# Side-chain changes in a minibinder against a DUF4279 protein

The binder covered a face of β-strands, and the loops bordering it, on a DUF4279 domain-containing protein from Enterobacterales. All structures were modelled, so every binding effect below is a prediction rather than a measurement.

Target sequence: MNKSTVNVYFLISGEGLKPTEITEKLSLKPTGSWMKGDPIPGKNRCRVDSCWFLGTGDEESLDITEQFSKVFTILHGKQSVLVDMACDYDFEYQFNVVVQVENGIKPAMNLDRSLIKEINKLNASVDFDLYIYS

Starting binder, 65 residues: NRKRRKRRNYAANMKLYVLEQMLARLAATGGDPAKYAQLKSIYDALDAQDIQNLAEDAQLDAEEQ

Predicted structure:
């Protein structure tokens, strides 16, 4: 709670995406998913898009590469399926990096060349989402 | 364009979901009220922006029919 955390999500998105098919093709259980038209809990509106995502959860960390490595370990052996799905279904891939900074202690956020290469193999983008507590 | 708006909407949905999980965890564990208020303020702003974006997208889609 009073230590900085990192959560890295791998996100698959697409309007016609069916999460159960993604789960079956990858043989991976997602952290979460939704389909277009699903009610958003507590809101008077529905999801306008479909997604499937898998993340590390919030972990005490001083280096985002630790959480990236855990996600790529989970995705090990799935690269060709992911590439084929993106080609066949016009899905988009993104890594979301959620950082919660406690007491001014910012985790390292270096994307070295090896990590960039692995992300690029999936034609994925990266999004950083920082929450800095005073 | 429509593809850019879809990417924006995907990003917003994920951020709102993540904030919802953080807020729920703080509420469930009796976490710092100041941290809760800070995240709630961010959440409310993003939720309002998402509503505006969806309304704008619906208007633009109707114009393109």
């Amino acid at each position: 709670m009073n230590k900085s955390t990192v959560n890295v999500y791998f996100l698959i998105s697409g309007e016609g995406l069916k999460p159960t098919e993604i789960t079956e093709k990858l043989s991976l259980k997602p952290t979460g998913s939704w389909m277009k038209g699903d009610p958003i809990p507590g809101k008077n509106r529905c999801r306008v898009d479909s997604c499937w995502f898998l993340g590390t959860g919030d972990e005490e960390s001083l280096d985002i590469t630790e959480q990236f490595s855990k996600v790529f370990t989970i995705l090990h052996g799935k690269q060709s399926v992911l590439v084929d799905m993106a080609c066949d279904y016009d899905f988009e891939y993104q890594f979301n990096v959620v950082v919660q900074v406690e007491n001014g202690i910012k985790p390292a956020m270096n994307l070295d060349r090896s990590l960039i290469k692995e992300i690029n193999k999936l034609n994925a983008s990266v999004d950083f989402d920082l929450y800095i507590y005073s | 364009n429509r593809k850019r708006r879809k990417r924006r909407n995907y990003a917003a949905n994920m951020k709102l979901y993540v904030l919802e999980q953080m807020l729920a965890r703080l509420a469930a564990t009796g976490g710092d009220p100041a941290k809760y208020a800070q995240l709630k303020s961010i959440y409310d702003a993003l939720d309002a922006q998402d509503i505006q974006n969806l309304a704008e997208d619906a208007q633009l889609d109707a114009e393109e029919q």

Binder helix 1 lay across the strands, touching target Y9, L11, F53, V98 and Y131. Helix 2 ran from target Y133 to the loop bearing K43, R45 and V48. Each round was built on and compared with the baseline, the best design up to that point.

## Round 1: M22F

The binder carrying M22F was predicted to outperform the starting design. In helix 1, the methionine had rested against target Q100 and Y131. Phenylalanine kept both contacts and also reached target V98, suggesting that a broad, rigid ring covered this largely nonpolar patch more fully. M22F entered the baseline.

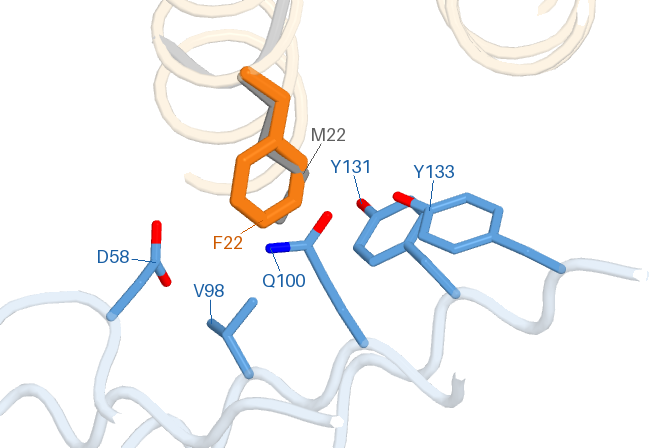
M22F near target V98, Q100 and Y131, with the old side chain in gray, the new one in orange and target residues in blue. These views use one predicted model apiece and draw its polar contacts as dashes; a bond that most other predictions lack is treated as absent in the text.

## Round 2: D50H

D50H left the binder holding the target about as tightly as before in the model. The helix 2 aspartate had formed a salt bridge with target R45, whereas histidine only grazed it. That bridge appeared dispensable, perhaps because binder D47 also paired with R45. The baseline stayed as it was.

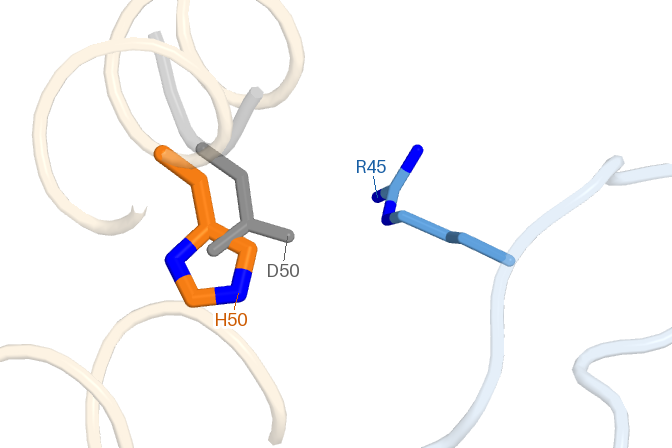
D50H beside target R45.

## Round 3: K35R + I51Q

The K35R + I51Q mutant looked like an improvement in predicted binding. Both positions lie in helix 2. Arginine preserved the lysine's salt bridge to target E102 and its packing against target Y133. Glutamine lay against target R45, as isoleucine had, and added a hydrogen bond, plausibly a better match for a charged partner.

Elsewhere, binder M14 gained contact with target N96, while binder D50 lost its bridge and binder Q38 its hydrogen bond to the target I132 backbone. Both changes were carried forward, and neither could be credited alone.

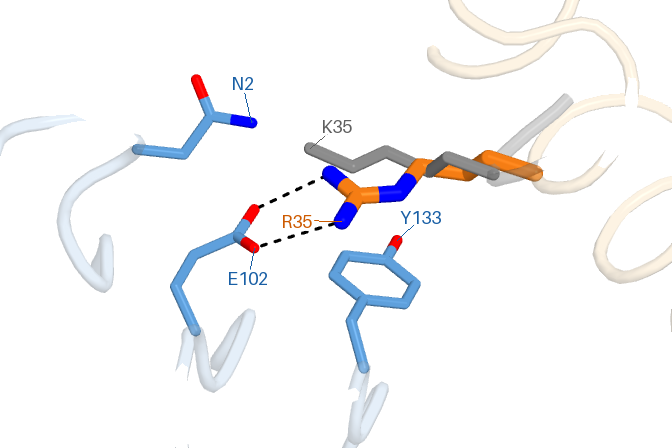
K35R with target N2, E102 and Y133.

## Round 4: A48P + Q59R

The A48P + Q59R variant showed far poorer predicted binding. Neither original helix 2 residue had touched the target consistently. Proline only brushed target R45, and arginine found no lasting partner, so these contacts did not explain the drop. Proline lacks a backbone amide hydrogen and may have distorted the helix, although it was not tested alone. The pair was discarded.

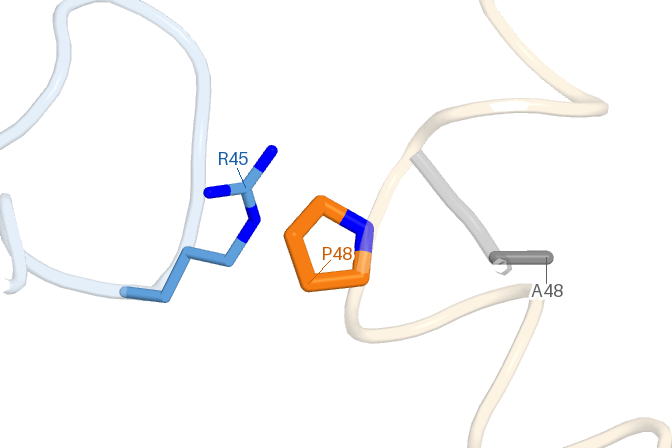
A48P near target R45.

## Round 5: M14F + N53D

For M14F + N53D, predicted affinity fell relative to the baseline. Phenylalanine in helix 1 met the same target residues as methionine: Y9, L11, F53 and N96. Binder position 53, in helix 2, had no stable contact before or after. Binder V18 lost target Y9, and binder Q51 its hydrogen bond to target R45. The rigid ring may have displaced neighboring contacts, but the aspartate could also have contributed. Neither change was kept.

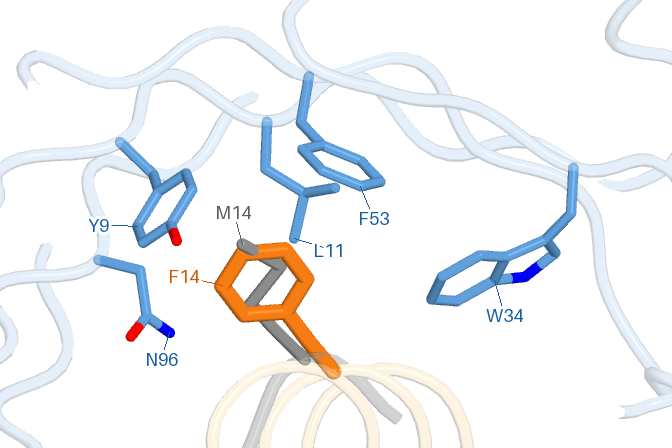
M14F among target Y9, L11, W34, F53 and N96.

## Round 6: M14E

With M14E, the binder was predicted to fall far short of the baseline. Of the methionine's partners, glutamate retained only target L11, and it sat close to the like charge of target D49. Lost packing, repulsion and the cost of placing a carboxylate among nonpolar groups probably acted together. Methionine was retained.

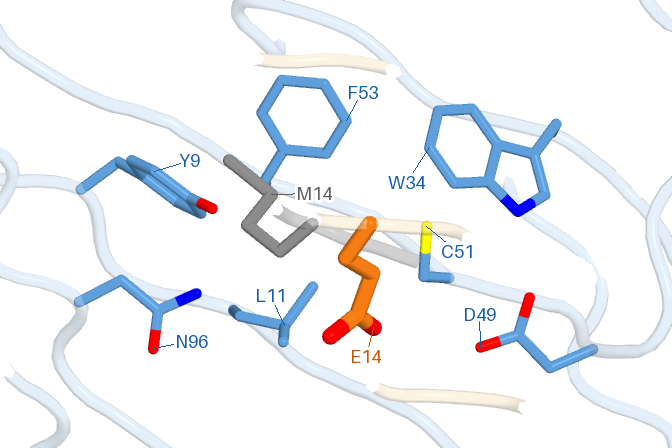
M14E with target Y9, L11, D49, F53 and N96.

## Round 7: K6Y + M14L

K6Y + M14L loosened the binder's predicted hold on the target. In helix 1, tyrosine replaced the lysine's salt bridge to target E15 with a hydrogen bond and packing. Leucine still touched target Y9, F53 and N96 but no longer L11. Either the missing charge or leucine's shorter, branched shape could have been responsible, and both changes were dropped.

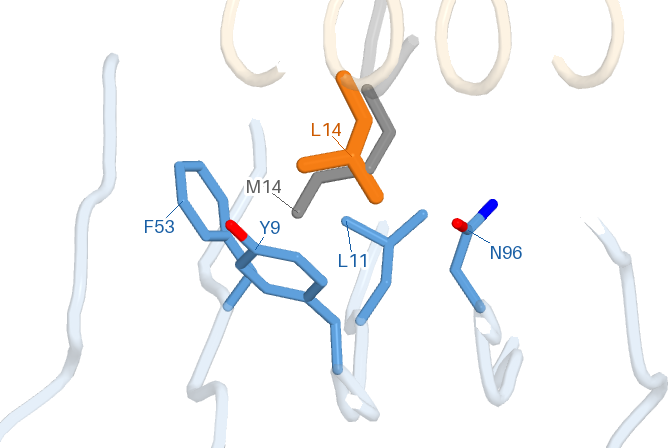
M14L among target Y9, L11, F53 and N96.

## Round 8: M14G + R35K

The M14G + R35K mutant looked like a large step backward in the model. Glycine gave up the methionine's packing and only skimmed target Y9 and W34. Lysine kept the arginine's contacts with target E102 and Y133. The binder shifted, and its K3 and K6 lost their bridges to target D90 and E15. Glycine, which leaves a void and destabilizes helices, was the likelier cause, though not isolated. The baseline was unchanged.

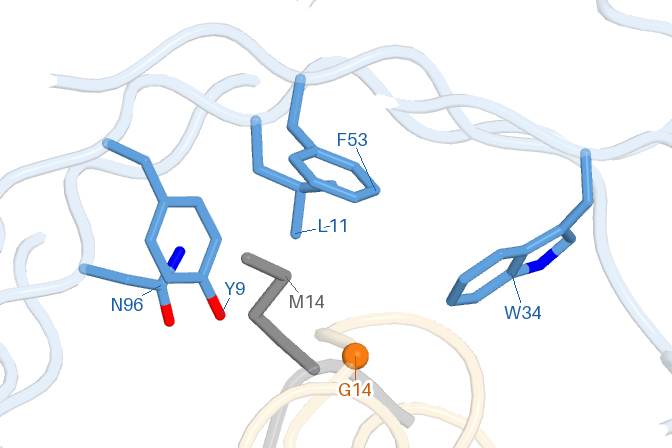
M14G with target Y9, L11, W34, F53 and N96.

## Round 9: L54Q

The L54Q variant showed essentially unchanged predicted binding. Glutamine lay against target V48 just as leucine had, suggesting that this helix 2 position at the edge of the interface did not require a hydrophobic side chain. The change was not adopted.

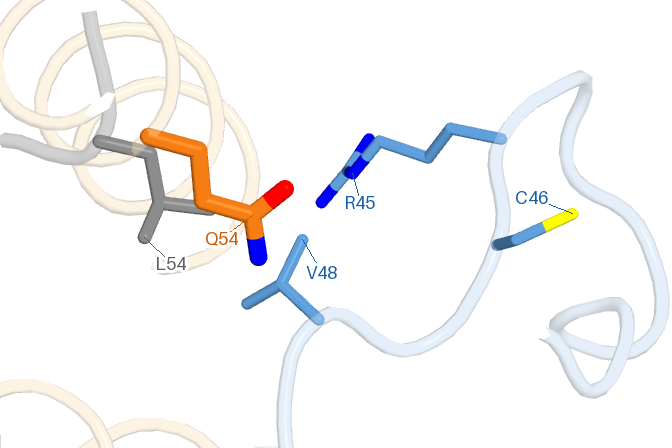
L54Q near target R45, C46 and V48.

## Round 10: M14F + L19M

For M14F + L19M, computed affinity declined. Phenylalanine again kept the partners of binder M14, and methionine at helix 1 position 19 touched target Y131 as leucine had. However, binder Y17 and V18 both lost target Y9. The loss at V18 echoed round 5 and hinted at crowding by the ring. The pair was set aside.

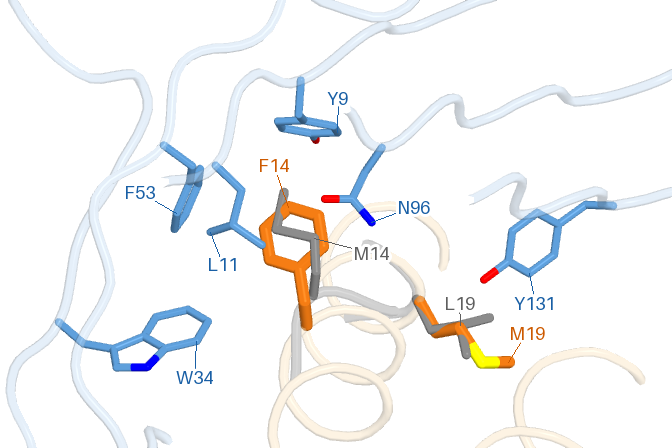
M14F + L19M with target Y9, L11, F53, N96 and Y131.

## Round 11: L39K

The binder carrying L39K was predicted to underperform the baseline by a wide margin. The helix 2 leucine had packed against target Y131 and Y133, while lysine touched only Y133. The binder moved on the target, and contacts from its K3, R7 and Y10 to target D90 or E92 were lost. A charge apparently suited this aromatic patch poorly, and leucine stayed.

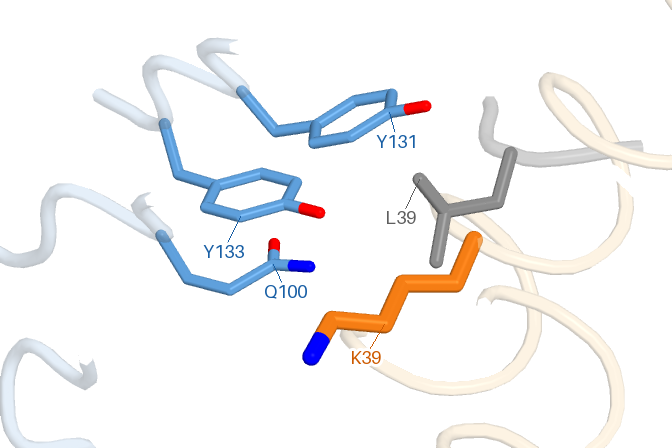
L39K beside target Q100, Y131 and Y133.

## Round 12: R7L + L39K

R7L + L39K made the binder's modelled grip much weaker. In helix 1, leucine lost the arginine's salt bridge and packing with target E92 and gained no regular partner. Lysine again missed target Y131, although it now hydrogen-bonded to Y133. Because L39K alone had caused a large predicted loss, the cost of R7L remained unclear. Neither change was retained.

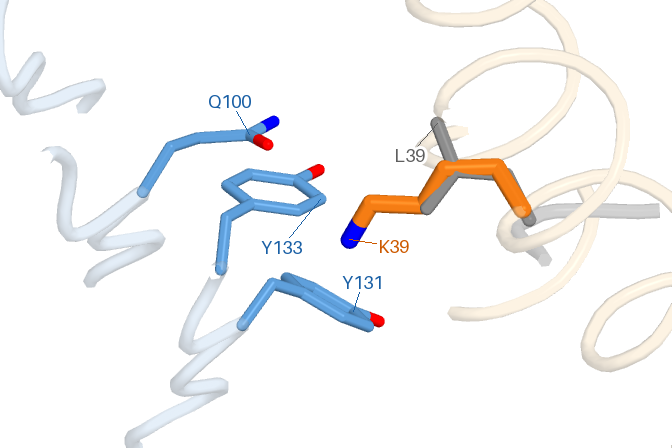
L39K with target Q100, Y131 and Y133.

## Round 13: K3R + M14F

The K3R + M14F mutant looked like a setback for predicted binding. Near the start of helix 1, lysine had bridged target D90 and E92, but arginine held neither despite its equal charge. Phenylalanine kept the methionine's partners, and binder V18 once more lost target Y9. Every M14F combination had thus fared worse, implicating the ring without isolating it. The baseline stood.

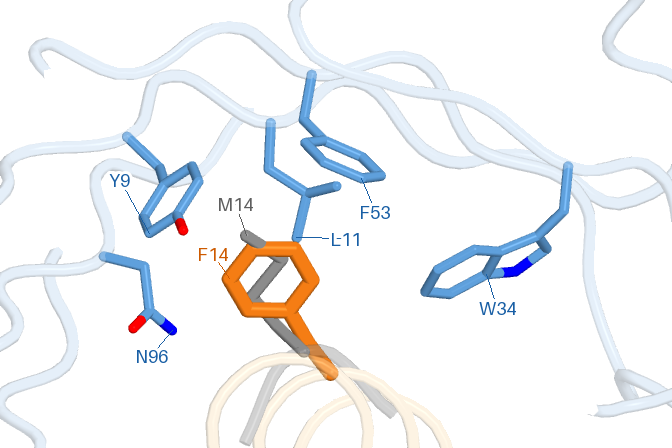
M14F surrounded by target Y9, L11, W34, F53 and N96.

## Round 14: L39Y

The L39Y variant showed poorer computed binding. Tyrosine preserved the leucine's packing on target Y131 and Y133 and added hydrogen bonds to target Q100 and Y133. Elsewhere, binder K15 lost target D129 and binder Q51 its hydrogen bond to target R45. The local contacts did not account for the decline, though extra bulk or a partly buried hydroxyl may have outweighed the new bonds. Leucine was kept.

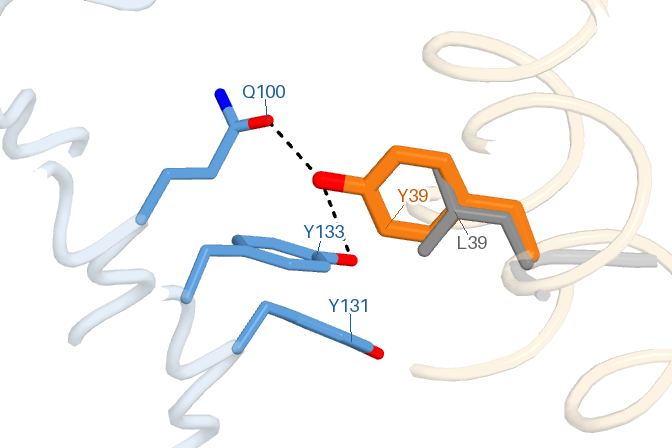
L39Y beside target Q100, Y131 and Y133.

## Round 15: R35T

For R35T, predicted affinity fell steeply. Threonine still touched target Y133 but, being short and neutral, could not replace the arginine's salt bridge to target E102. Binder K15 also lost its bridge to target D127. The result suggested that a long, positive side chain anchored this end of helix 2, and arginine remained.

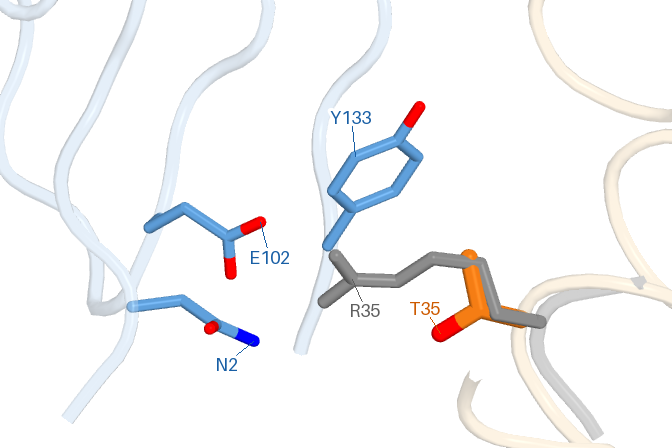
R35T with target N2, E102 and Y133.

## Round 16: Y10L + N13W

The binder carrying Y10L + N13W roughly matched the baseline in predicted binding. In helix 1, leucine kept the tyrosine's contact with target S13 but exchanged target D49 and E92 for L11 and Q94. Asparagine had scarcely reached target W34, whereas tryptophan packed against W34, V48 and D49. Binder M14 lost target N96, and binder Q51 its hydrogen bond to target R45. Gains and losses may have cancelled, and the pair was not adopted.

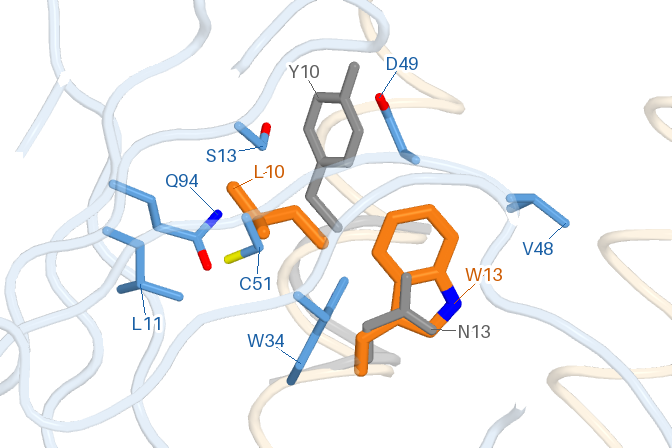
Y10L + N13W with target L11, S13, W34, V48, D49 and Q94.

## Resulting design

The best design carried M22F + K35R + I51Q. Its interface was modelled with confidence, and it was predicted to bind far better than the starting design.

Final binder: NRKRRKRRNYAANMKLYVLEQFLARLAATGGDPARYAQLKSIYDALDAQDQQNLAEDAQLDAEEQ

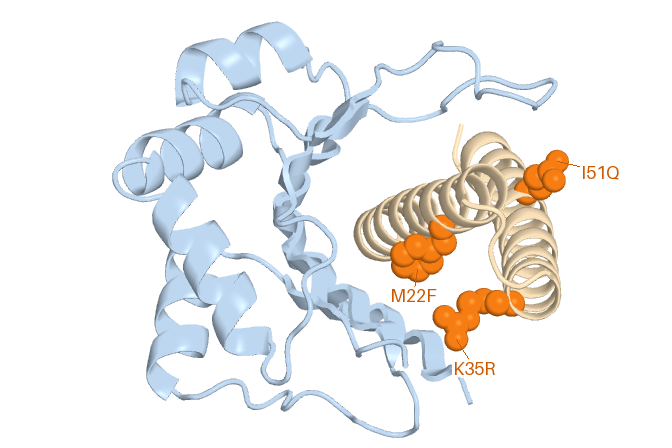
The whole final complex, with the target in pale blue, the binder in pale orange and side chains that differ from the start as orange spheres.

## What the predictions favored

On the strands, the predictions favored nonpolar side chains of the right shape: flexible methionine at binder position 14 against target Y9, L11 and F53, phenylalanine at 22 over target V98 and Y131, and leucine at 39 against target Y131 and Y133. Binder Y17, V18 and L19 completed this surface.

Around it, they favored a long, positive residue at binder position 35 facing target E102. Glutamine at 51, bonded to target R45, belonged to the best design but was tested only alongside K35R. Binder K3, K6 and R7 paired with target acids, though none was changed alone. Positions 50 and 54 tolerated the replacements tried, as did 10 and 13 together.

The predictions argued most strongly against glutamate at binder position 14, lysine at 39 and threonine at 35. Tyrosine at 39 was also disfavored despite its added hydrogen bonds. On evidence from paired changes only, they further discouraged glycine, leucine or phenylalanine at 14 and proline within helix 2.